Reading the interface of a minibinder against an Actinomadura regulator

The starting design is a 63-residue minibinder that lays its second and third helices against the target, a helix-turn-helix transcriptional regulator from Actinomadura. Every structure and every change in binding described here is computed, and none is measured.

Target sequence: MVVEPSAARRRLVMEGAVSGRGRLMAHGRVRLDAGKLRRLRLRRGLTVDGLAALTGGRVPARQLWEYEAGRRRCDPARYAQLCRALGVAPPELSEVGIAEAALSDLRHWAGLTADQAAGLLGVSSWSLLRAEREGRLPQGVGRGAFVVAAARAYMCSTRLVEVALRRAESRTTTRN

Starting binder: MSFTLEEAEAILEELAGEPTGFARWFLLQFQVLMEESGSSPEEILAEFRSRFEEFERRERAAE

Predicted starting complex, target first:
Amino acid sequence: MVVEPSAARRRLVMEGAVSGRGRLMAHGRVRLDAGKLRRLRLRRGLTVDGLAALTGGRVPARQLWEYEAGRRRCDPARYAQLCRALGVAPPELSEVGIAEAALSDLRHWAGLTADQAAGLLGVSSWSLLRAEREGRLPQGVGRGAFVVAAARAYMCSTRLVEVALRRAESRTTTRN
Amino acid sequence: MSFTLEEAEAILEELAGEPTGFARWFLLQFQVLMEESGSSPEEILAEFRSRFEEFERRERAAE
């Protein structure tokens, strides 16, 4: 047997394991809606500098301009700070509604990176990201236990977690 | 002695900042979680408080 998976694919897997966060960024990004951010800021009568001040400087004005222009990816901590400063629920700044939220969205709405959430859930970051993308849980992790643990860690209902997990499973089993 | 929803709301709003849609989202989710399982309100509230406190701790450390 000499057929081997492409060397490029094997190398990418090895590099992904070594590179860390950079290789995982495709599905770890917060889906901040730039238009909703700007509209909510304007409804509050705030300048960009005014909103930055309301975050206690945790989201600088320059980053806010970039968020509103759609030119910067937001991380979960900054997303949470924006929601707090604007006085809105996390779904109100999201590109997706509550009914369409992915598991990663629920994590982001709770202000958690994959590493932080994985620590709370007792799984590896890689396993969590796979669950988010594919709906596939690590061997030995019960689905019910995972749903309850994630709901607790993400401060949301088990129903939201279950729906998000089913959506991920459906993407994995359904071809384009 | 169990926590009332008013006590839970006050604690979460204090930890989350302004008594706004941000805090109310998590309070709504807390109420639903209370109804979904046999876990006590105090246990779930303590977990939520811990999440908010860890978030603030991380934000202060990053400054």
């Amino acid at each position: 047997m000499v057929v081997e998976p492409s060397a490029a694919r094997r190398r990418l897997v090895m590099e992904g394991a070594v590179s860390g966060r950079g290789r995982l960024m495709a599905h770890g990004r917060v889906r901040l809606d730039a238009g909703k951010l700007r509209r909510l800021r304007l409804r509050r009568g705030l300048t960009v500098d005014g909103l930055a001040a309301l975050t206690g400087g945790r989201v600088p004005a320059r980053q806010l301009w970039e968020y509103e222009a759609g030119r910067r990816r937001c991380d979960p901590a900054r997303y949470a700070q924006l929601c707090r400063a604007l006085g809105v629920a996390p779904p109100e700044l999201s590109e997706v509604g509550i009914a369409e939220a992915a598991l990663s969205d629920l994590r982001h709405w709770a202000g958690l990176t994959a590493d932080q959430a994985a620590g709370l859930l007792g799984v590896s970051s890689w396993s969590l990201l796979r669950a988010e993308r594919e709906g596939r849980l690590p061997q030995g992790v019960g689905r019910g236990a995972f749903v309850v643990a994630a709901a607790r860690a993400y401060m949301c209902s088990t129903r939201l977690v279950e729906v998000a997990l089913r959506r991920a499973e459906s993407r994995t089993t359904t071809r384009n | 002695m169990s926590f009332t929803l008013e006590e839970a709301e006050a604690i979460l709003e204090e930890l989350a900042g302004e008594p706004t849609g941000f805090a109310r989202w998590f309070l709504l989710q807390f109420q639903v979680l209370m109804e979904e399982s046999g876990s006590s309100p105090e246990e779930i509230l303590a977990e939520f408080r811990s999440r908010f406190e860890e978030f603030e701790r991380r934000e202060r450390a990053a400054e």

On binder helix 2, F22, W25 and F26 gather around target P90, while Q29 and E36 hydrogen-bond to target S157 and T158. Helix 3 covers target M155 and pairs glutamates with target arginines. Helix 1 makes little contact.

Each mutant is compared with the baseline, the best design so far. Swaps always name binder residues, and the residues they touch are the target's.

1. What do L33→Y, S37→Q and E59→I do? On helix 2, L33 grazes target A151, C156 and T158, and S37 has no partner. On helix 3, E59 forms salt bridges with target R58 and R78. Prediction: The mutant scores above the start and becomes the baseline. Y33 lies against V148, A151, R152 and T158, Q37 brushes the surface, and I59 meets A80 and makes a backbone hydrogen bond to Q81. The added packing may outweigh the lost salt bridges.

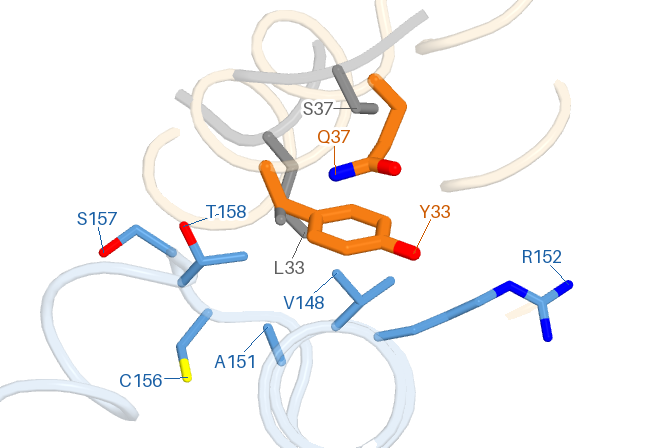
L33→Y and S37→Q near target V148, A151, R152 and T158, with old side chains gray, new ones orange and target residues blue. Each close-up shows one of several predicted models, with close polar atoms joined by dashes; the text counts only contacts that most of the models share.

2. What about F22→D, Y33→E, M34→S and I59→R? F22 rests on target C83 and R84, Y33 and I59 sit as just described, and M34 is free of the target. Prediction: Computed affinity falls sharply. The binder shifts, D22 only grazes R84, E33 turns to S157, and R59 loses contact. Charged groups probably substitute poorly for these packing side chains.

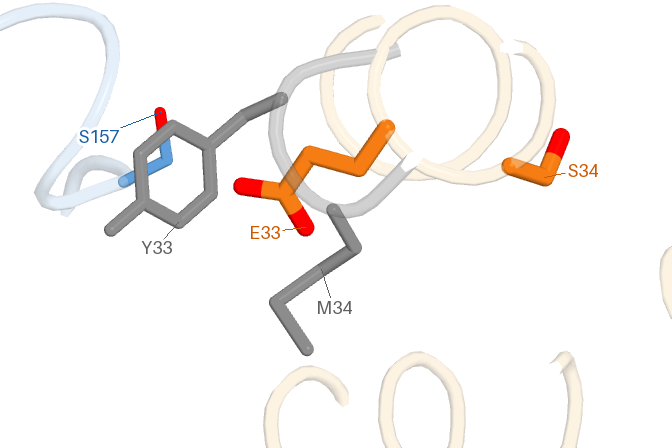
Y33→E and M34→S with target S157, the old binder laid onto the new pose.

3. How do F30→L, F52→I, F55→L and I59→F fare? F30, on helix 2, touches target R152 and M155. On helix 3, F52 grazes M155, F55 covers A80, A110 and M155, and I59 meets A80. Prediction: The calculation disfavors them. F59 reaches A80 and R84, but L30 and I52 disengage and L55 keeps only M155. The smaller side chains may lack the reach.

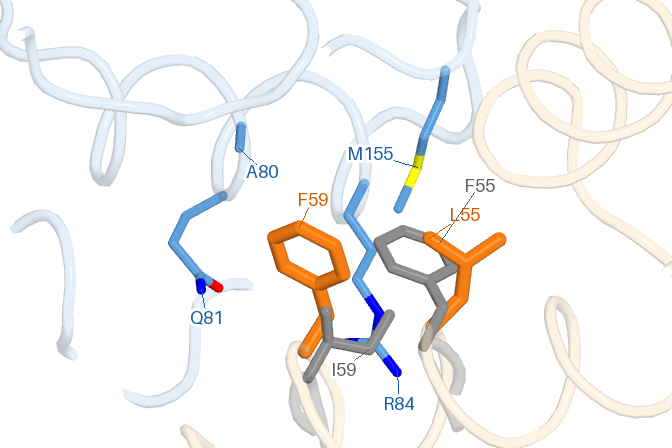
I59→F and F55→L near target A80, R84 and M155, the old binder laid onto the new pose.

4. What follows from G21→M, F30→V, E47→R and F52→Y? G21 starts helix 2 beside target G87 to A89, F30 and F52 meet M155, and E47 on helix 3 pairs with R152. Prediction: The mutant scores far below the baseline. M21 engages G87 and V88, but V30 and R47 scarcely reach the target, and binder W25 loses I98 and L160. Reversing the charge opposite R152 is one plausible cost.

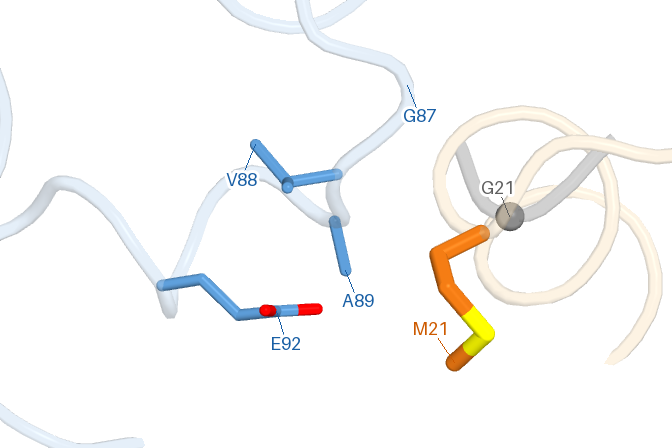
G21→M beside target G87, V88 and A89.

5. What happens with P19→V, W25→Y, E56→K and E63→L? W25 sits among target A89, P90, P91, I98, W109 and L160, and E56 pairs with R84. Loop residue P19 is free, and terminal E63 grazes R78. Prediction: Modelled affinity falls. V19 finds G87 and L63 finds target R58, but Y25 misses A89 and L160, and K56 leaves R84. The smaller ring and the broken salt bridge may both matter.

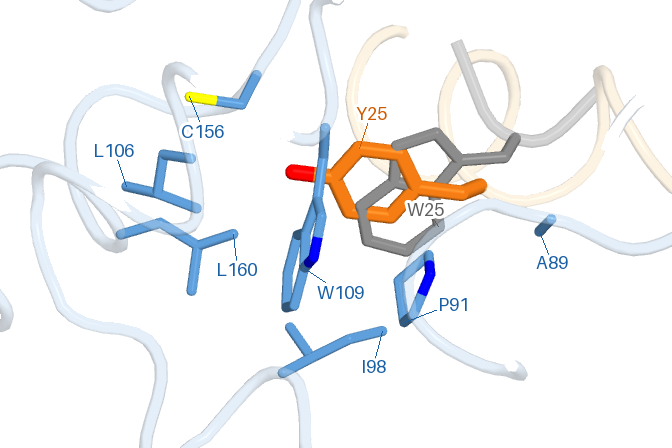
W25→Y among target A89, I98, W109 and L160.

6. Where do F30→D, E47→W and R51→Q lead? All three old residues touch target R152, with R51 on helix 3 bringing a like charge close. Prediction: They are strongly disfavored by the calculation. D30 disengages, W47 meets R152 without a salt bridge, and Q51 keeps M155. Any relief from repulsion seems too small to cover the losses.

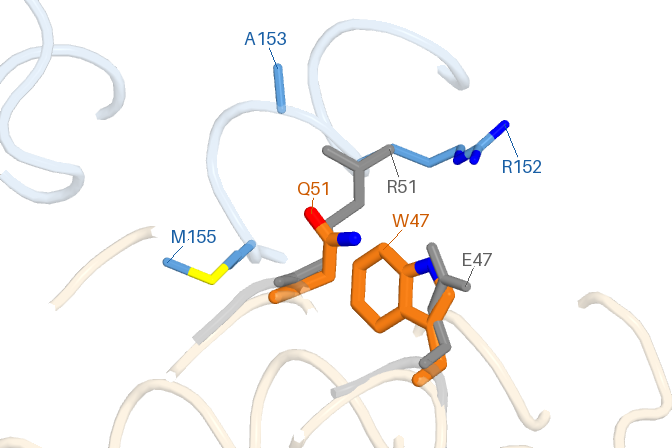
R51→Q and E47→W near target R152 and M155.

7. How about F22→L, F26→A, E47→D and R60→Q? F22 touches target C83 and R84, and F26 spans P90, W109, A110 and M155. E47 pairs with R152, and R60, late in helix 3, lies near target R58 and R84. Prediction: Expected affinity falls steeply. L22 and Q60 still make contact and D47 keeps the salt bridge, but A26 retains only M155. The space left by its ring is a likely cause.

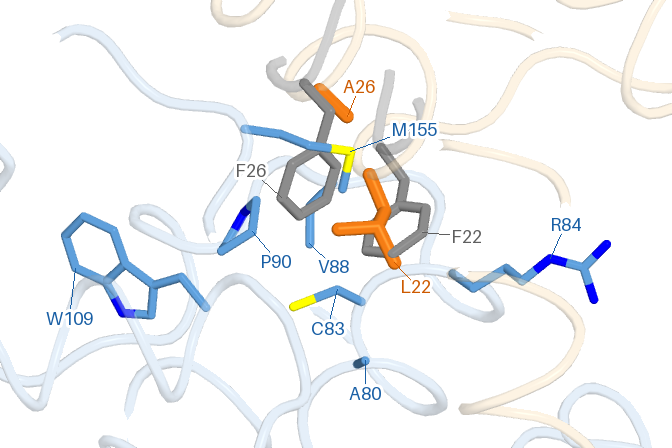
F22→L and F26→A near target R84, P90, W109 and M155.

8. What comes of A16→R, Y33→H and F55→Y? A16 on helix 1 has no partner, Y33 covers the patch including target T158, and F55 touches A80, A110 and M155. Prediction: This mutant scores far below the baseline. H33 loses T158, Y55 loses A80, and binder Q29 and E36 lose hydrogen bonds to the target backbone. Even related rings may fit these sites quite differently.

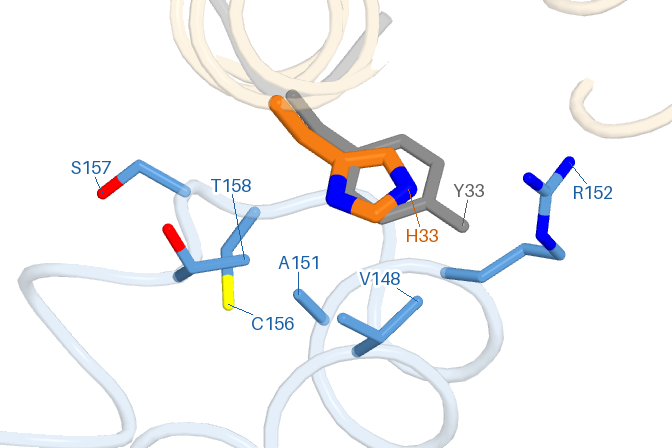
Y33→H near target V148, A151, R152 and T158.

9. And F22→I, F26→A, I59→N and A62→R? The two rings cover target C83, R84, P90 and their neighbors, I59 meets A80, and A62 grazes A77 and R78. Prediction: The calculation strongly disfavors the set. No reliable placement emerges, so new contacts cannot be read, though removing both rings plausibly costs much nonpolar packing.

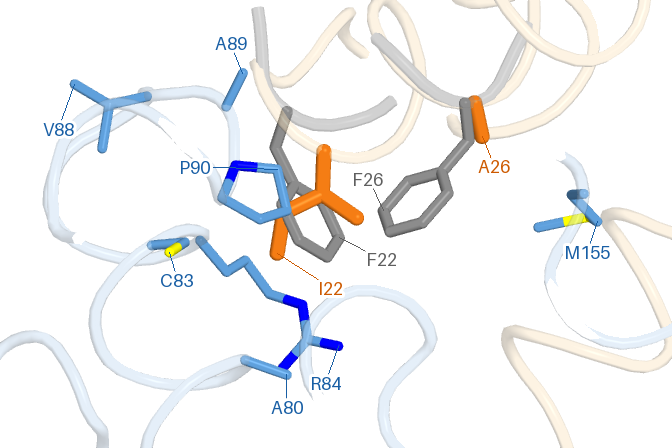
F22→I and F26→A with target C83, R84, P90 and M155.

10. What do A8→I, M34→S, R51→L and F55→Q bring? A8 and M34 are off the interface, R51 lies against target R152 and M155, and F55 covers A80, A110 and M155. Prediction: Computed affinity rises, and all four swaps enter the baseline. L51 keeps the packing without the positive charge, while Q55 stays on M155 and hydrogen-bonds to the A110 backbone. Less repulsion and the new bond may both help.

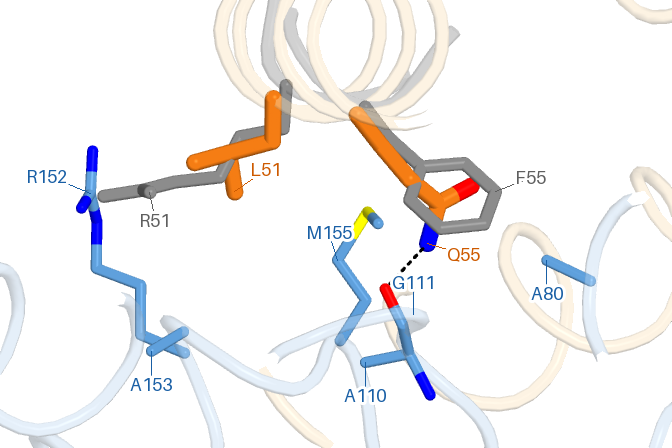
F55→Q and R51→L near target A110, R152 and M155.

11. How do G21→I, E36→M and I59→V compare? G21 shares a backbone hydrogen bond with target G87, E36 hydrogen-bonds to T158, and I59 rests on A80 and Q81. Prediction: The mutant scores far below the baseline. The binder sits differently, with I21 making only glancing contacts, M36 on A99 and V59 detached. Losing the bonds to T158 may help unseat helix 2.

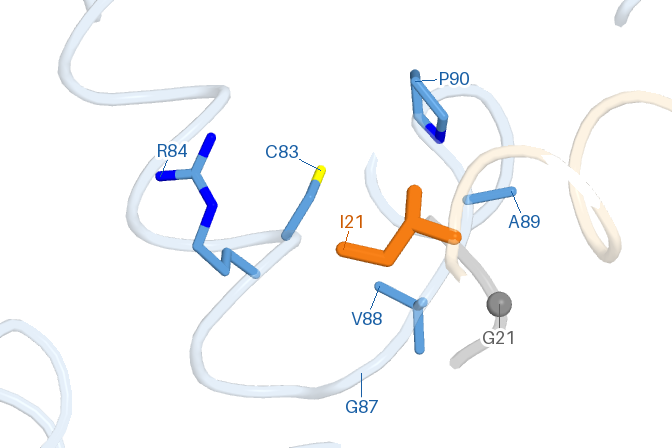
G21→I near target R84, G87, V88 and A89.

12. What about A10→E, L15→I, G21→P and E54→A? Only G21, bonded to target G87, has a steady partner. Prediction: The calculation favors this mutant, which becomes the baseline. P21 nestles against G87 and V88, and binder R58 gains target Q116, although binder positions 21 and 22 lose their backbone bonds to the target. Proline often suits a helix's first turn and may steady this one, but the other swaps could contribute.

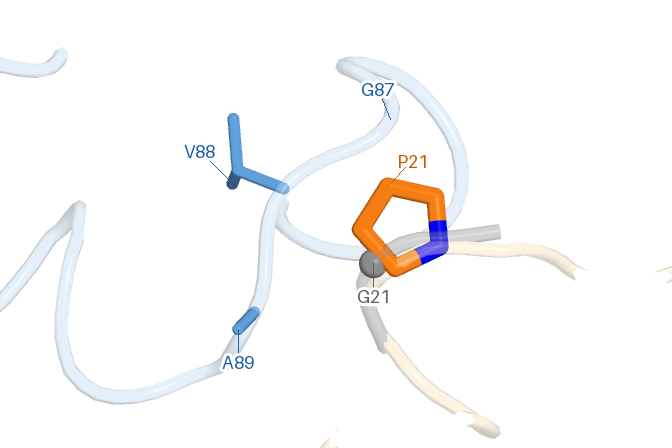
G21→P beside target G87, V88 and A89.

13. What happens with F22→P, Y33→D, E47→Q and I59→V? F22 now touches target A80, C83, R84 and P90, Y33 and E47 both meet R152, and I59 covers A80 and Q81. Prediction: Modelled affinity falls a long way. P22 touches only R84 and V88, D33 turns to S157 and T158, and Q47 trades the salt bridge for a hydrogen bond. The new polar contacts apparently cannot replace the rings.

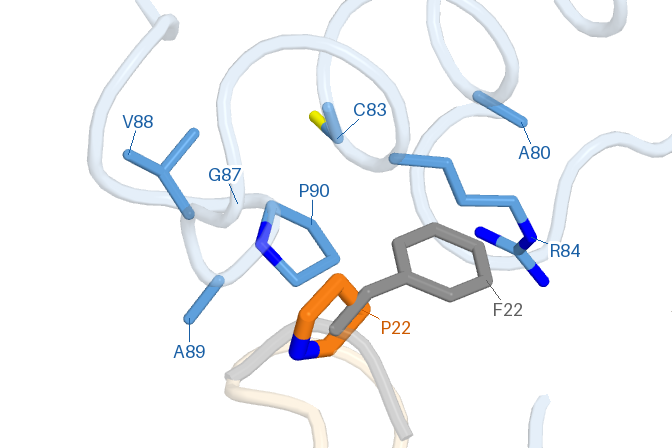
F22→P near target C83, R84, V88 and P90.

14. Where do F22→Q, Y33→D, L51→K and Q55→F land? F22 and Y33 start as before, L51 touches target R152 and M155, and Q55 bonds to A110. Prediction: The mutant scores below the baseline. Q22 hydrogen-bonds to A80 and R84, D33 bonds to T158, K51 keeps its neighbors, and F55 covers A80, A110 and M155. Lost aromatic packing on helix 2 is a likely cost, perhaps partly offset by these contacts.

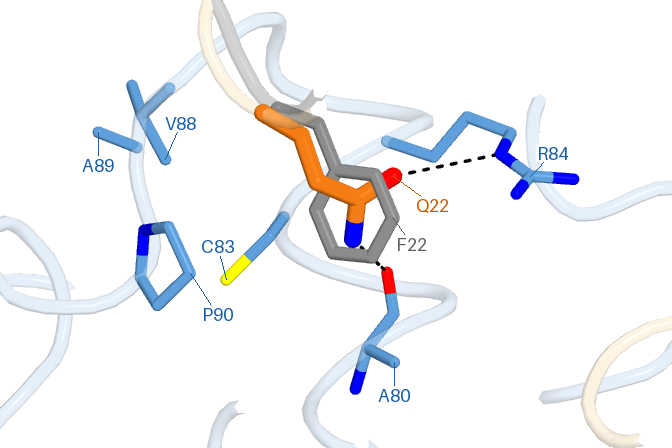
F22→Q near target A80, C83, R84 and P90.

15. How does helix 3 respond to L51→Y, E56→I and R58→F? L51 meets target R152 and M155, E56 pairs with R84, and binder R58 lies along L112 and Q116. Prediction: The swaps are heavily disfavored by the calculation. The binder's position is too uncertain for contacts to explain why, though isoleucine cannot form the salt bridge.

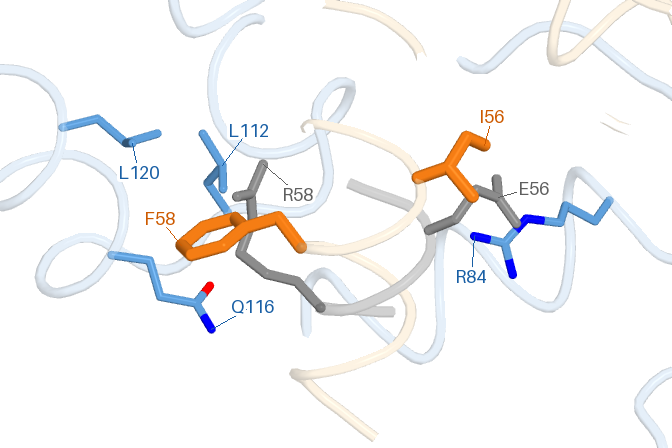
R58→F and E56→I with target R84, L112 and Q116.

16. What follows from Q37→S, L51→K and I59→V? Q37 brushes target V148 and T158, L51 meets R152 and M155, and I59 covers A80 and Q81. Prediction: Expected affinity falls sharply. S37 loses touch, V59 keeps its partners, and K51 puts a positive charge beside R152. Repulsion may contribute, but mutant 14 carries K51 with a milder loss, so the size of this fall is unexplained.

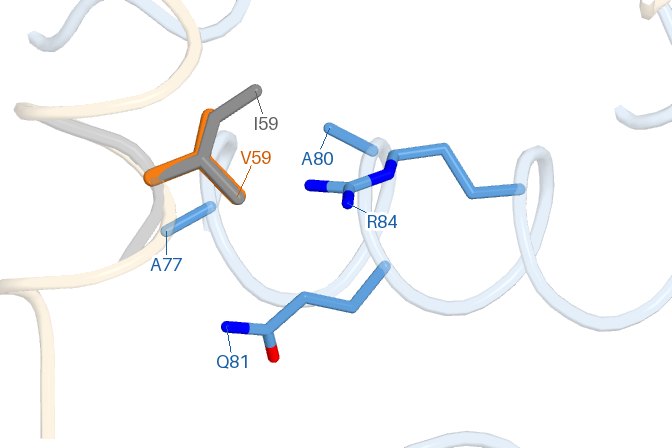
I59→V near target A80 and Q81.

17. And W25→R, E36→I and E56→D? W25 fills the nonpolar site around target I98 and W109, E36 bonds to T158, and E56 pairs with R84. Prediction: The mutant scores far below the baseline. It cannot be placed with confidence, so it is only an inference that arginine's charge suits the nonpolar site poorly.

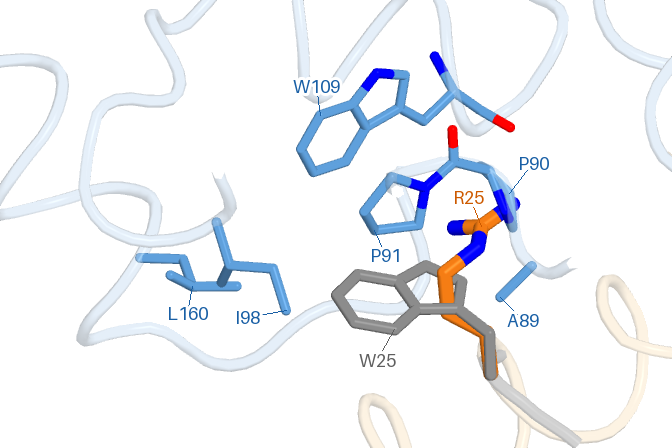
W25→R among target P90, I98, W109 and L160, the mutant laid onto the baseline's pose.

18. What do E47→A, F48→L, L51→F and R58→A do? E47 pairs with target R152, F48 and L51 touch M155, and binder R58 meets L112 and Q116. Prediction: The calculation strongly disfavors them. L48 keeps M155 and F51 lies on A110 and M155, but both alanines scarcely reach the target. The missing salt bridge and thinner contact along helix 3 are plausible causes.

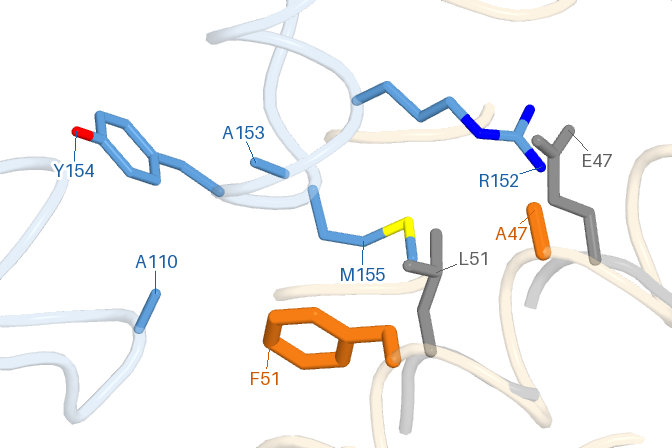
L51→F and E47→A near target A110, R152 and M155.

The best design overall is mutant 12, whose predicted affinity is far above that of the start. It combines the swaps of mutants 1, 10 and 12.

Final binder: MSFTLEEIEEILEEIAGEPTPFARWFLLQFQVYSEEQGSSPEEILAEFRSLFEAQERRIRAAE

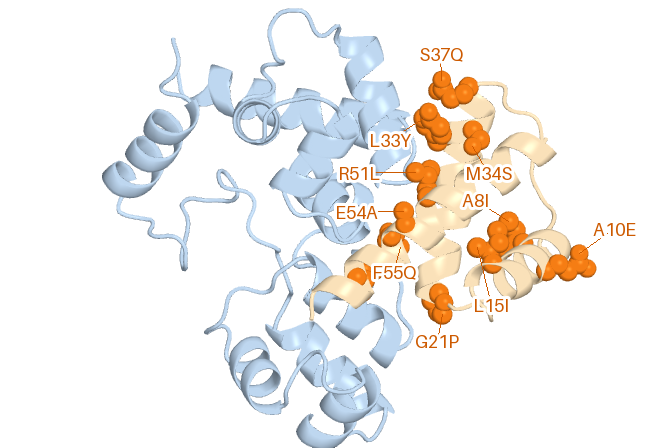
The final complex, with the target pale blue, the binder pale orange and side chains that differ from the start as orange spheres.

What does this target want from a binder? Because the swaps come in groups, lessons about single positions remain inferences. On helix 2, the predictions favor large aromatic side chains: F22, W25 and F26 around target P90, F30 on M155, and Y33 between V148 and T158. They also favor proline at binder position 21, and polar Q29 and E36 to hydrogen-bond with target S157 and T158.

On helix 3, they favor acidic E47 and E56 opposite target R152 and R84, and nonpolar F48 and L51 over M155. Binder Q55 supplies an amide for the target's A110 backbone, binder R58 reaches L112 and Q116, and I59 covers A80 and Q81. The predictions disfavor designs that shrink the helix 2 rings or replace them with charges, put a positive charge beside target R152, or give up the glutamates at binder positions 36, 47 and 56.